The target was a DUF3630 family protein from Pseudomonadota, with the sequence: MAKTYLFLKPSELPLSASDLSAESVSPIGAEEVATCLKQALPSLAWSSPTEASGETENGWVEFSQPGEGSTRSLALRCSLRSDYSSLVQSLCDRFGWVAFDQTPMMFQPHRIPTAV

The starting antibody Fv, numbered sequentially along each of its heavy and light chains, was: VH: QVQLPESGPRLVKPSETLSLTCSVSGESINSNGYIWTWIRQHPGKGLEWIGNIYPNGDTNYSPSLKTRLTISIDTSKNQFYLRLNSATAADTAVYYCARFDLRFSEEAGLYPYIAVWGQGTTVTVSS VL: DIVMTQSPLSLPVTPGEPASISCRSSQSLLNIGGYYSLDWYLQKPGQSPQLLIYLYSNRASGVPDRFSGSGSGTYFTLKISRVEAEDVGVYYCMQNSQKPYTFGQGTKVEIK

All structures and changes in binding described here came from prediction, and none from experiment.

The first design changed heavy tyrosine 54 to phenylalanine in CDR-H2. The tyrosine had rested against target Ala17 and Ser18 and formed a hydrogen bond to the Ala17 backbone. The design ranked about level with the starting antibody, which remained the baseline. Phenylalanine gave up the hydrogen bond but kept the packing and also reached target Val116, suggesting that the hydroxyl was dispensable.

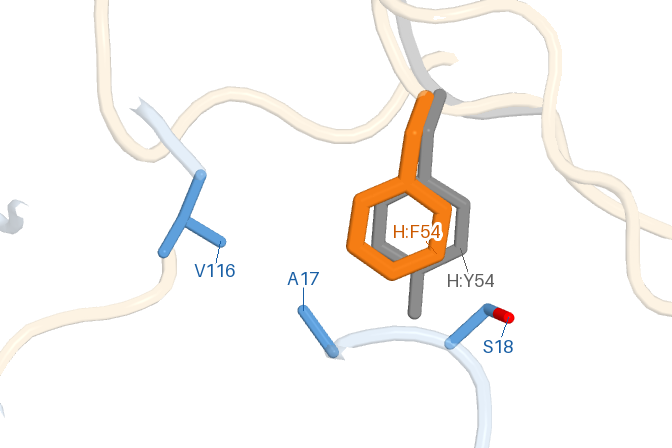
Heavy tyrosine 54 (gray) to phenylalanine (orange), with target Ala17, Ser18 and Val116 in blue. In every panel, a dashed line is a polar contact in that particular model; some don't hold up in repeat predictions, and the text doesn't count them.

In CDR-H3, heavy phenylalanine 104 to leucine replaced a ring that had lain against target Thr4, Tyr5, Leu6, Asp101 and Gln102. This design ranked better and became the baseline. Leucine touched the same residues, while heavy Asp58 gained a hydrogen bond to target Ser18. The smaller, branched side chain may have fitted more easily against this patch of strand and loop while still covering it.

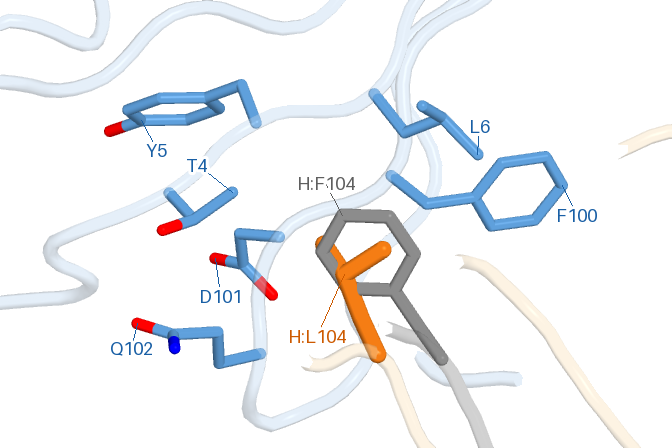
Heavy phenylalanine 104 to leucine, with target Thr4, Tyr5, Leu6, Phe100, Asp101 and Gln102.

Light asparagine 31 to aspartate placed a negative charge at a CDR-L1 position that had only grazed target Arg72. The ranking was essentially unchanged, and the substitution was dropped. Aspartate stayed just as marginal to Arg72 and formed no salt bridge, which probably explained the lack of benefit. Elsewhere, heavy Glu106 lost a hydrogen bond to target Thr4.

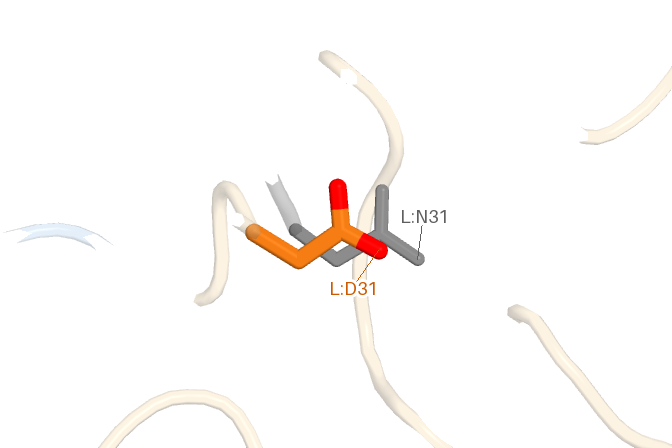
Light asparagine 31 to aspartate, with no target residue near enough to be drawn.

The adjacent substitution, light isoleucine 32 to leucine, altered a side chain that had packed against target Leu8, Leu20, Ser21 and Val25. It ranked on a par with the baseline and was not kept. Leucine retained only the Val25 contact, which implied that the wider reach of isoleucine contributed little.

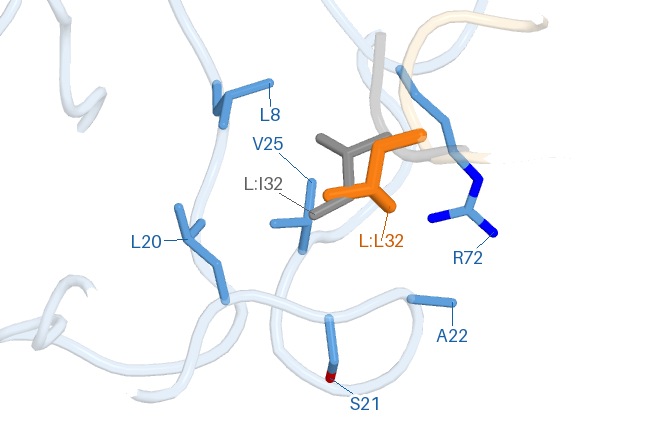
Light isoleucine 32 to leucine, with target Leu8, Leu20, Ser21, Ala22, Val25 and Arg72.

The next design combined heavy asparagine 32 to serine in CDR-H1 with light isoleucine 32 to valine and light glycine 33 to leucine in CDR-L1. The asparagine had packed against target Ala115 and the isoleucine against target Leu8, Leu20, Ser21 and Val25, while the glycine had brushed target Pro66, Gly67 and Ser73. The combination ranked better, and all three substitutions entered the baseline.

Heavy Ser32 kept the Ala115 contact and added hydrogen bonds to the backbone of target Pro104 and Val116. Light Val32 lay against target Ser21 and Ala22, and light Leu33 reached target Leu6 and Leu8 while its backbone bonded to target Ser70. Heavy Glu106 lost its contacts with target Thr4. Both the new hydrogen bonds and the nonpolar cover for the strand leucines were plausible gains, but no single substitution could be credited.

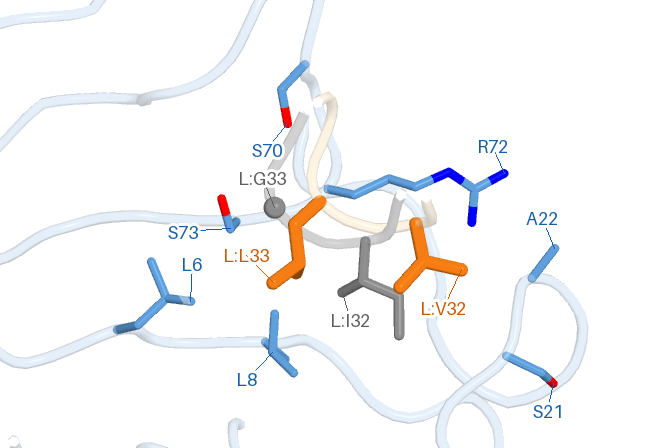
Light isoleucine 32 to valine and glycine 33 to leucine, with target Leu6, Leu8, Ser21, Ala22 and Ser70.

Also in CDR-L1, light tyrosine 35 to arginine replaced a residue that had packed against target Pro66 and Gly67 and bonded to the Gly67 backbone. The result ranked better and was adopted as the baseline. Arginine made no lasting contact with the target, but light Val32 gained a backbone hydrogen bond to target Arg72 and lost its packing against target Ala22. The benefit may therefore have been indirect, arising from how the loop settled without the tyrosine.

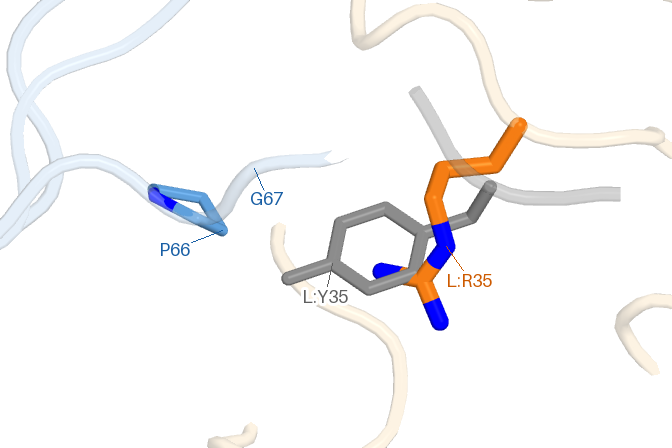
Light tyrosine 35 to arginine, with target Pro66 and Gly67.

Light asparagine 31 to aspartate was then tried in the altered loop, where the asparagine lightly touched target Ala22 and Arg72. No appreciable change in rank followed, and asparagine was retained. Aspartate made the same faint contacts, apparently still too peripheral for its charge to matter.

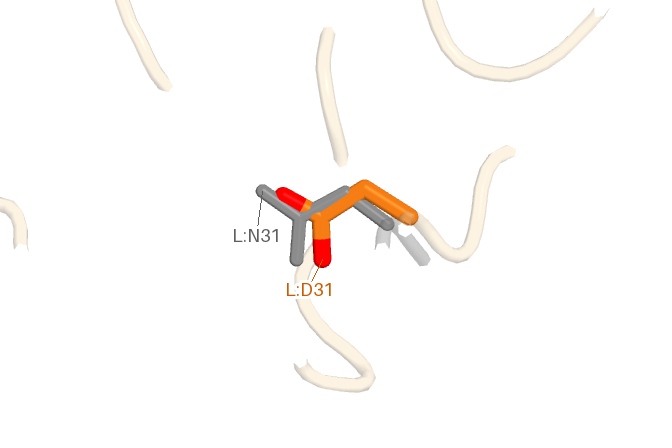
Light asparagine 31 to aspartate, with no target residue close enough to appear.

Heavy leucine 110 to glutamine made polar a CDR-H3 residue that had packed against target Phe100. This design ranked far worse and was discarded. Glutamine lost that packing and only skimmed target Leu6, and the backbone bond from light Val32 to target Arg72 disappeared. An amide is costly to bury without hydrogen-bonding partners, and it was probably a poor match for the aromatic ring.

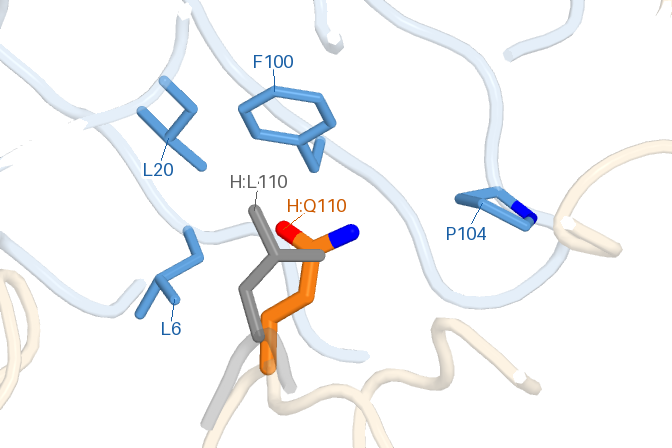
Heavy leucine 110 to glutamine, with target Leu6, Leu20, Phe100 and Pro104.

In CDR-L3, light lysine 99 to aspartate reversed the charge of a residue that had hydrogen-bonded to the backbone of target Ser18. The reversal ranked far worse, so lysine stayed. Aspartate had no stable contact, heavy Asn60 lost its own bond to Ser18, and heavy Tyr54 came away from target Ala17. A short carboxylate cannot donate a hydrogen bond to a backbone carbonyl, and its introduction seemed to loosen the surrounding contacts too.

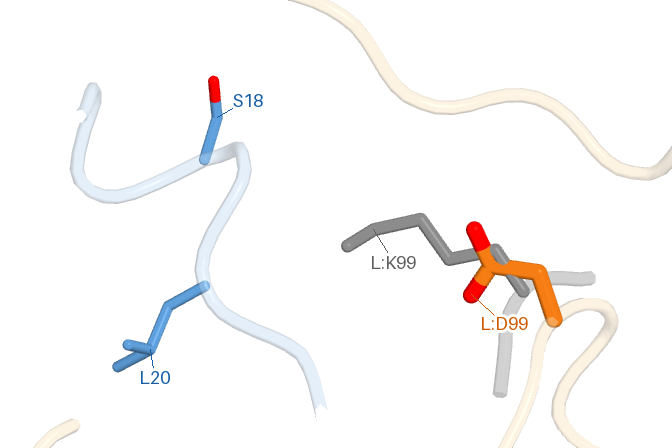
Light lysine 99 to aspartate, with target Ser18 and Leu20.

Heavy leucine 104 to tyrosine returned a ring to the position that contacted target Thr4, Tyr5, Leu6, Asp101 and Gln102. It ranked worse than the baseline and was set aside. Tyrosine lost the Asp101 contact while keeping the others. Together with the earlier comparison against phenylalanine, this suggested that the site suited a compact aliphatic side chain more than an aromatic one.

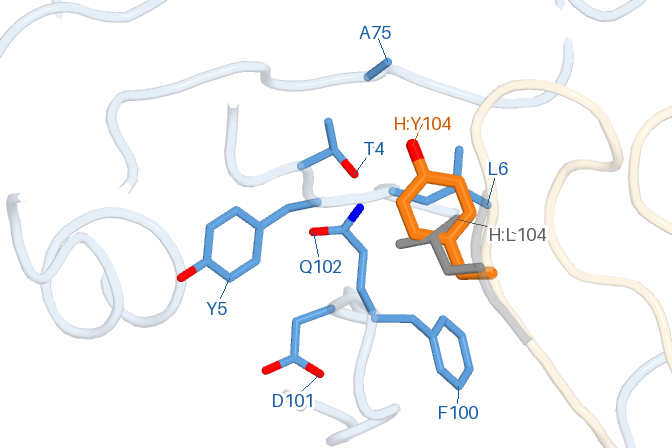
Heavy leucine 104 to tyrosine, with target Thr4, Tyr5, Leu6, Asp101 and Gln102.

Heavy serine 32 to arginine, heavy asparagine 60 to serine and light glycine 34 to leucine were introduced together. The original serine had bonded to the backbone of target Pro104 and Val116 and touched Ala115. The asparagine, in CDR-H2, had bonded to the target Ser18 backbone, and the glycine had grazed target Arg72. Ranking worse, this design left the baseline in place.

Heavy Arg32 bonded to target Thr103 and packed against it and Met105, light Leu34 rested on target Arg72, and heavy Ser60 made no persistent contact. Heavy Leu102 and Leu104 gained packing, but heavy Gly33 lost its backbone bond to target Val116, and heavy Tyr54 left target Ala17 and Ser18. The added contacts apparently did not repay the lost ones, although the substitutions could not be judged separately here.

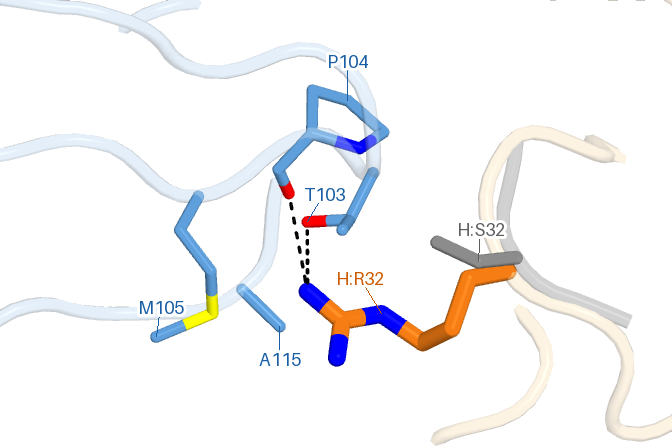
Heavy serine 32 to arginine, with target Thr103, Pro104, Met105 and Ala115, and the old binder laid onto the new pose.

Another design joined heavy serine 32 to alanine, heavy glycine 33 to arginine and heavy arginine 103 to serine. Heavy Ser32 had engaged target Pro104, Ala115 and Val116, the glycine had bonded backbone to backbone with Val116, and heavy Arg103 had brushed target Thr103 and Pro104. These substitutions ranked far worse as a set, and none was kept. Heavy Ala32 packed only against target Pro104, heavy Arg33 scarcely reached target Thr103 and Pro104, and heavy Ser103 had no steady partner. Contacts with target Tyr5, Ala17 and Ser18 were also lost, though heavy Leu104 reached target Phe100. Loss of the CDR-H1 hydrogen bonds was a likely contributor.

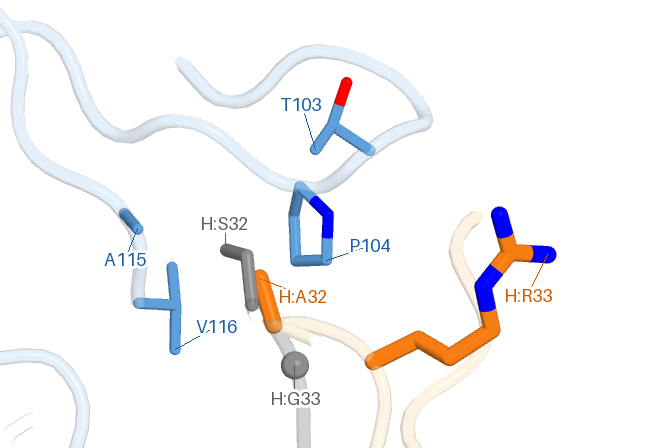
Heavy serine 32 to alanine and glycine 33 to arginine, with target Thr103, Pro104, Ala115 and Val116.

Heavy tyrosine 54 to serine was next combined with heavy asparagine 60 to threonine and light asparagine 31 to valine. The old residues had, respectively, packed against target Ala17 and Ser18, bonded to the Ser18 backbone, and grazed target Ala22 and Arg72. The baseline held, as this design ranked far worse.

The antibody shifted on the target. Heavy Ser54 kept only faint contact, whereas heavy Thr60 and Asn52 bonded to target Ser18, and light Val31 packed against target Arg72 and bonded to it through the backbone. Meanwhile, heavy Ser32 lost its hold on target Pro104, Ala115 and Val116. The local gains may thus have come at the expense of CDR-H1.

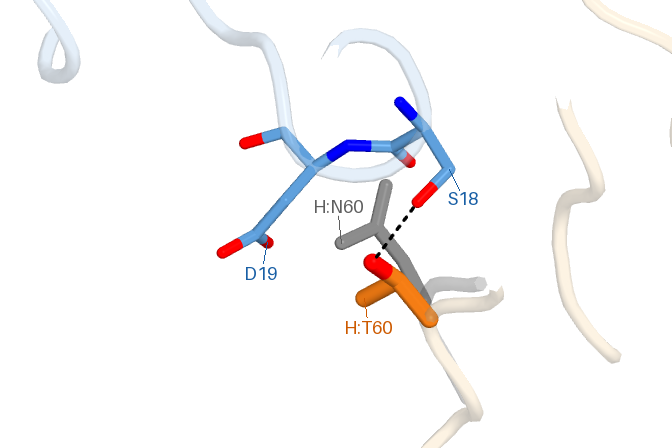
Heavy asparagine 60 to threonine, with target Ser18 and Asp19, and the old binder laid onto the new pose.

Heavy asparagine 60 to serine was then tested alone, replacing the amide that had bonded to the target Ser18 backbone. It ranked far worse and was rejected. Serine made no stable contact, probably because it was too short to span the gap in this pose. The earlier combination containing this substitution had suffered less, so its cost appeared to depend on context.

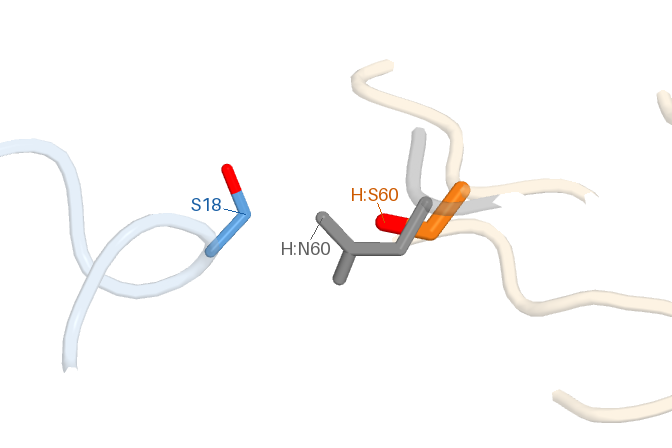
Heavy asparagine 60 to serine, with target Ser18.

Light asparagine 31 to glutamine added a methylene group to a side chain in slight contact with target Ala22 and Arg72. The design ranked far worse and was not carried forward. Glutamine itself only grazed Arg72, but light Leu33 lost target Leu6, and heavy Leu104 exchanged target Tyr5 and Gln102 for Phe100. The residue's own contacts did not explain the result. Since aspartate had been tolerated, the extra length may have disturbed the loop.

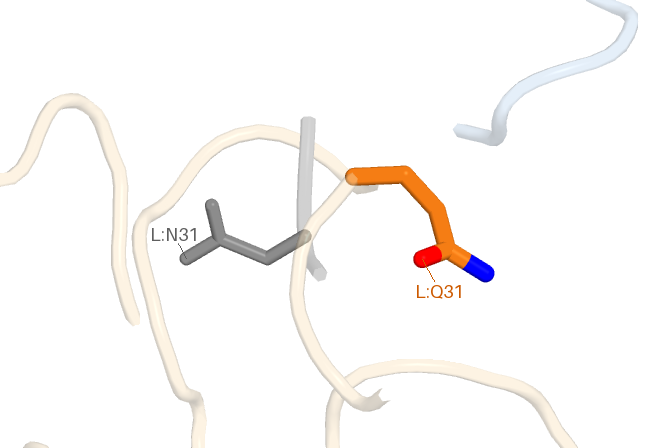
Light asparagine 31 to glutamine, with the old binder laid onto the new pose and no target residue near enough to be drawn.

Heavy serine 32 to aspartate, heavy glycine 33 to tyrosine and heavy leucine 110 to tyrosine altered both the CDR-H1 pair at target Pro104, Ala115 and Val116 and the residue covering target Phe100. Together they ranked far worse and were discarded. No reliable pose was predicted, so new contacts could not be assigned. Crowding by the larger side chains was one possible cause.

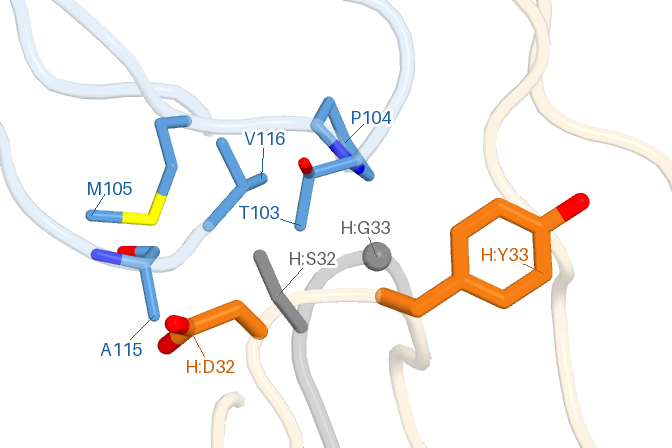
Heavy serine 32 to aspartate and glycine 33 to tyrosine, laid onto the earlier design's pose, with target Pro104, Ala115 and Val116.

Heavy serine 32 to leucine and heavy glycine 33 to phenylalanine were accompanied by heavy leucine 104 to phenylalanine. The CDR-H1 pair had bonded to the target backbone at Pro104 and Val116, and heavy Leu104 had covered target Thr4, Tyr5, Leu6, Asp101 and Gln102. This design also ranked far worse, leaving the baseline unchanged. It could not be placed on the target with confidence. Bulk in CDR-H1 may have prevented close backbone approach, although the return to phenylalanine could also have contributed.

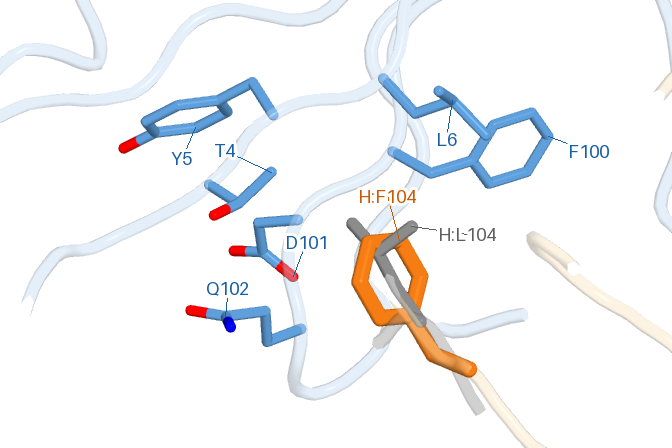
Heavy leucine 104 to phenylalanine, with target Thr4, Tyr5, Leu6, Phe100, Asp101 and Gln102.

The best design overall carried heavy asparagine 32 to serine, heavy phenylalanine 104 to leucine, light isoleucine 32 to valine, light glycine 33 to leucine and light tyrosine 35 to arginine. It ranked far better than the starting antibody, and its interface was predicted with confidence.

Its sequence was: VH: QVQLPESGPRLVKPSETLSLTCSVSGESINSSGYIWTWIRQHPGKGLEWIGNIYPNGDTNYSPSLKTRLTISIDTSKNQFYLRLNSATAADTAVYYCARFDLRLSEEAGLYPYIAVWGQGTTVTVSS VL: DIVMTQSPLSLPVTPGEPASISCRSSQSLLNVLGRYSLDWYLQKPGQSPQLLIYLYSNRASGVPDRFSGSGSGTYFTLKISRVEAEDVGVYYCMQNSQKPYTFGQGTKVEIK

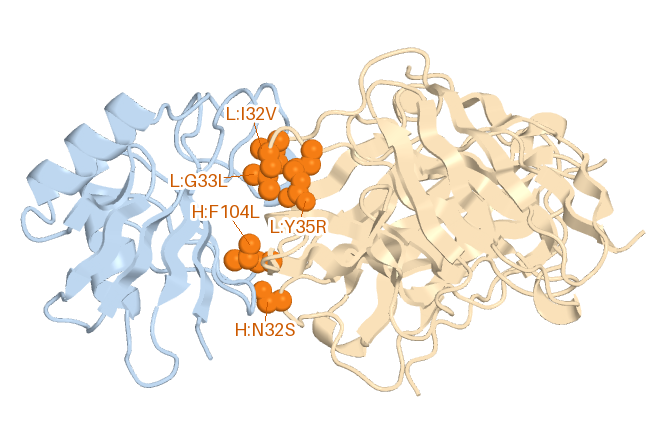
The final complex, with the target in pale blue, the antibody in pale orange and side chains that differ from the start as orange spheres.

Taken together, the predictions favored aliphatic side chains against the target's strands: heavy Leu104 at target Thr4 through Leu6 and the nearby Asp101 and Gln102, heavy Leu110 at target Phe100, and light Leu33 at target Leu6. Light Val32 added packing at target Ser21 and Val25 and a backbone bond to Arg72. Light Arg35 was preferred to tyrosine despite lacking a steady contact of its own.

They also favored hydrogen bonds to the target's backbone. Heavy Asn60 and light Lys99 supplied donors that reached target Ser18, beside an aromatic ring at heavy position 54 that could be tyrosine or phenylalanine. The small heavy Ser32 and Gly33 secured target Pro104 and Val116, although the evidence for them, as for light Val32 and Leu33, came only from combined substitutions. Heavy Asp58 bonded to target Ser16 and heavy Glu106 formed a salt bridge with target Arg77, but neither was varied.

The changes to avoid, on these predictions, were an aromatic ring at heavy 104, a polar amide at heavy 110, serine at heavy 60, aspartate at light 99, glutamine at light 31 and, probably, bulk at heavy 32 and 33. Designs that gained contacts while giving up the heavy chain's hydrogen bonds to the target backbone consistently ranked worse.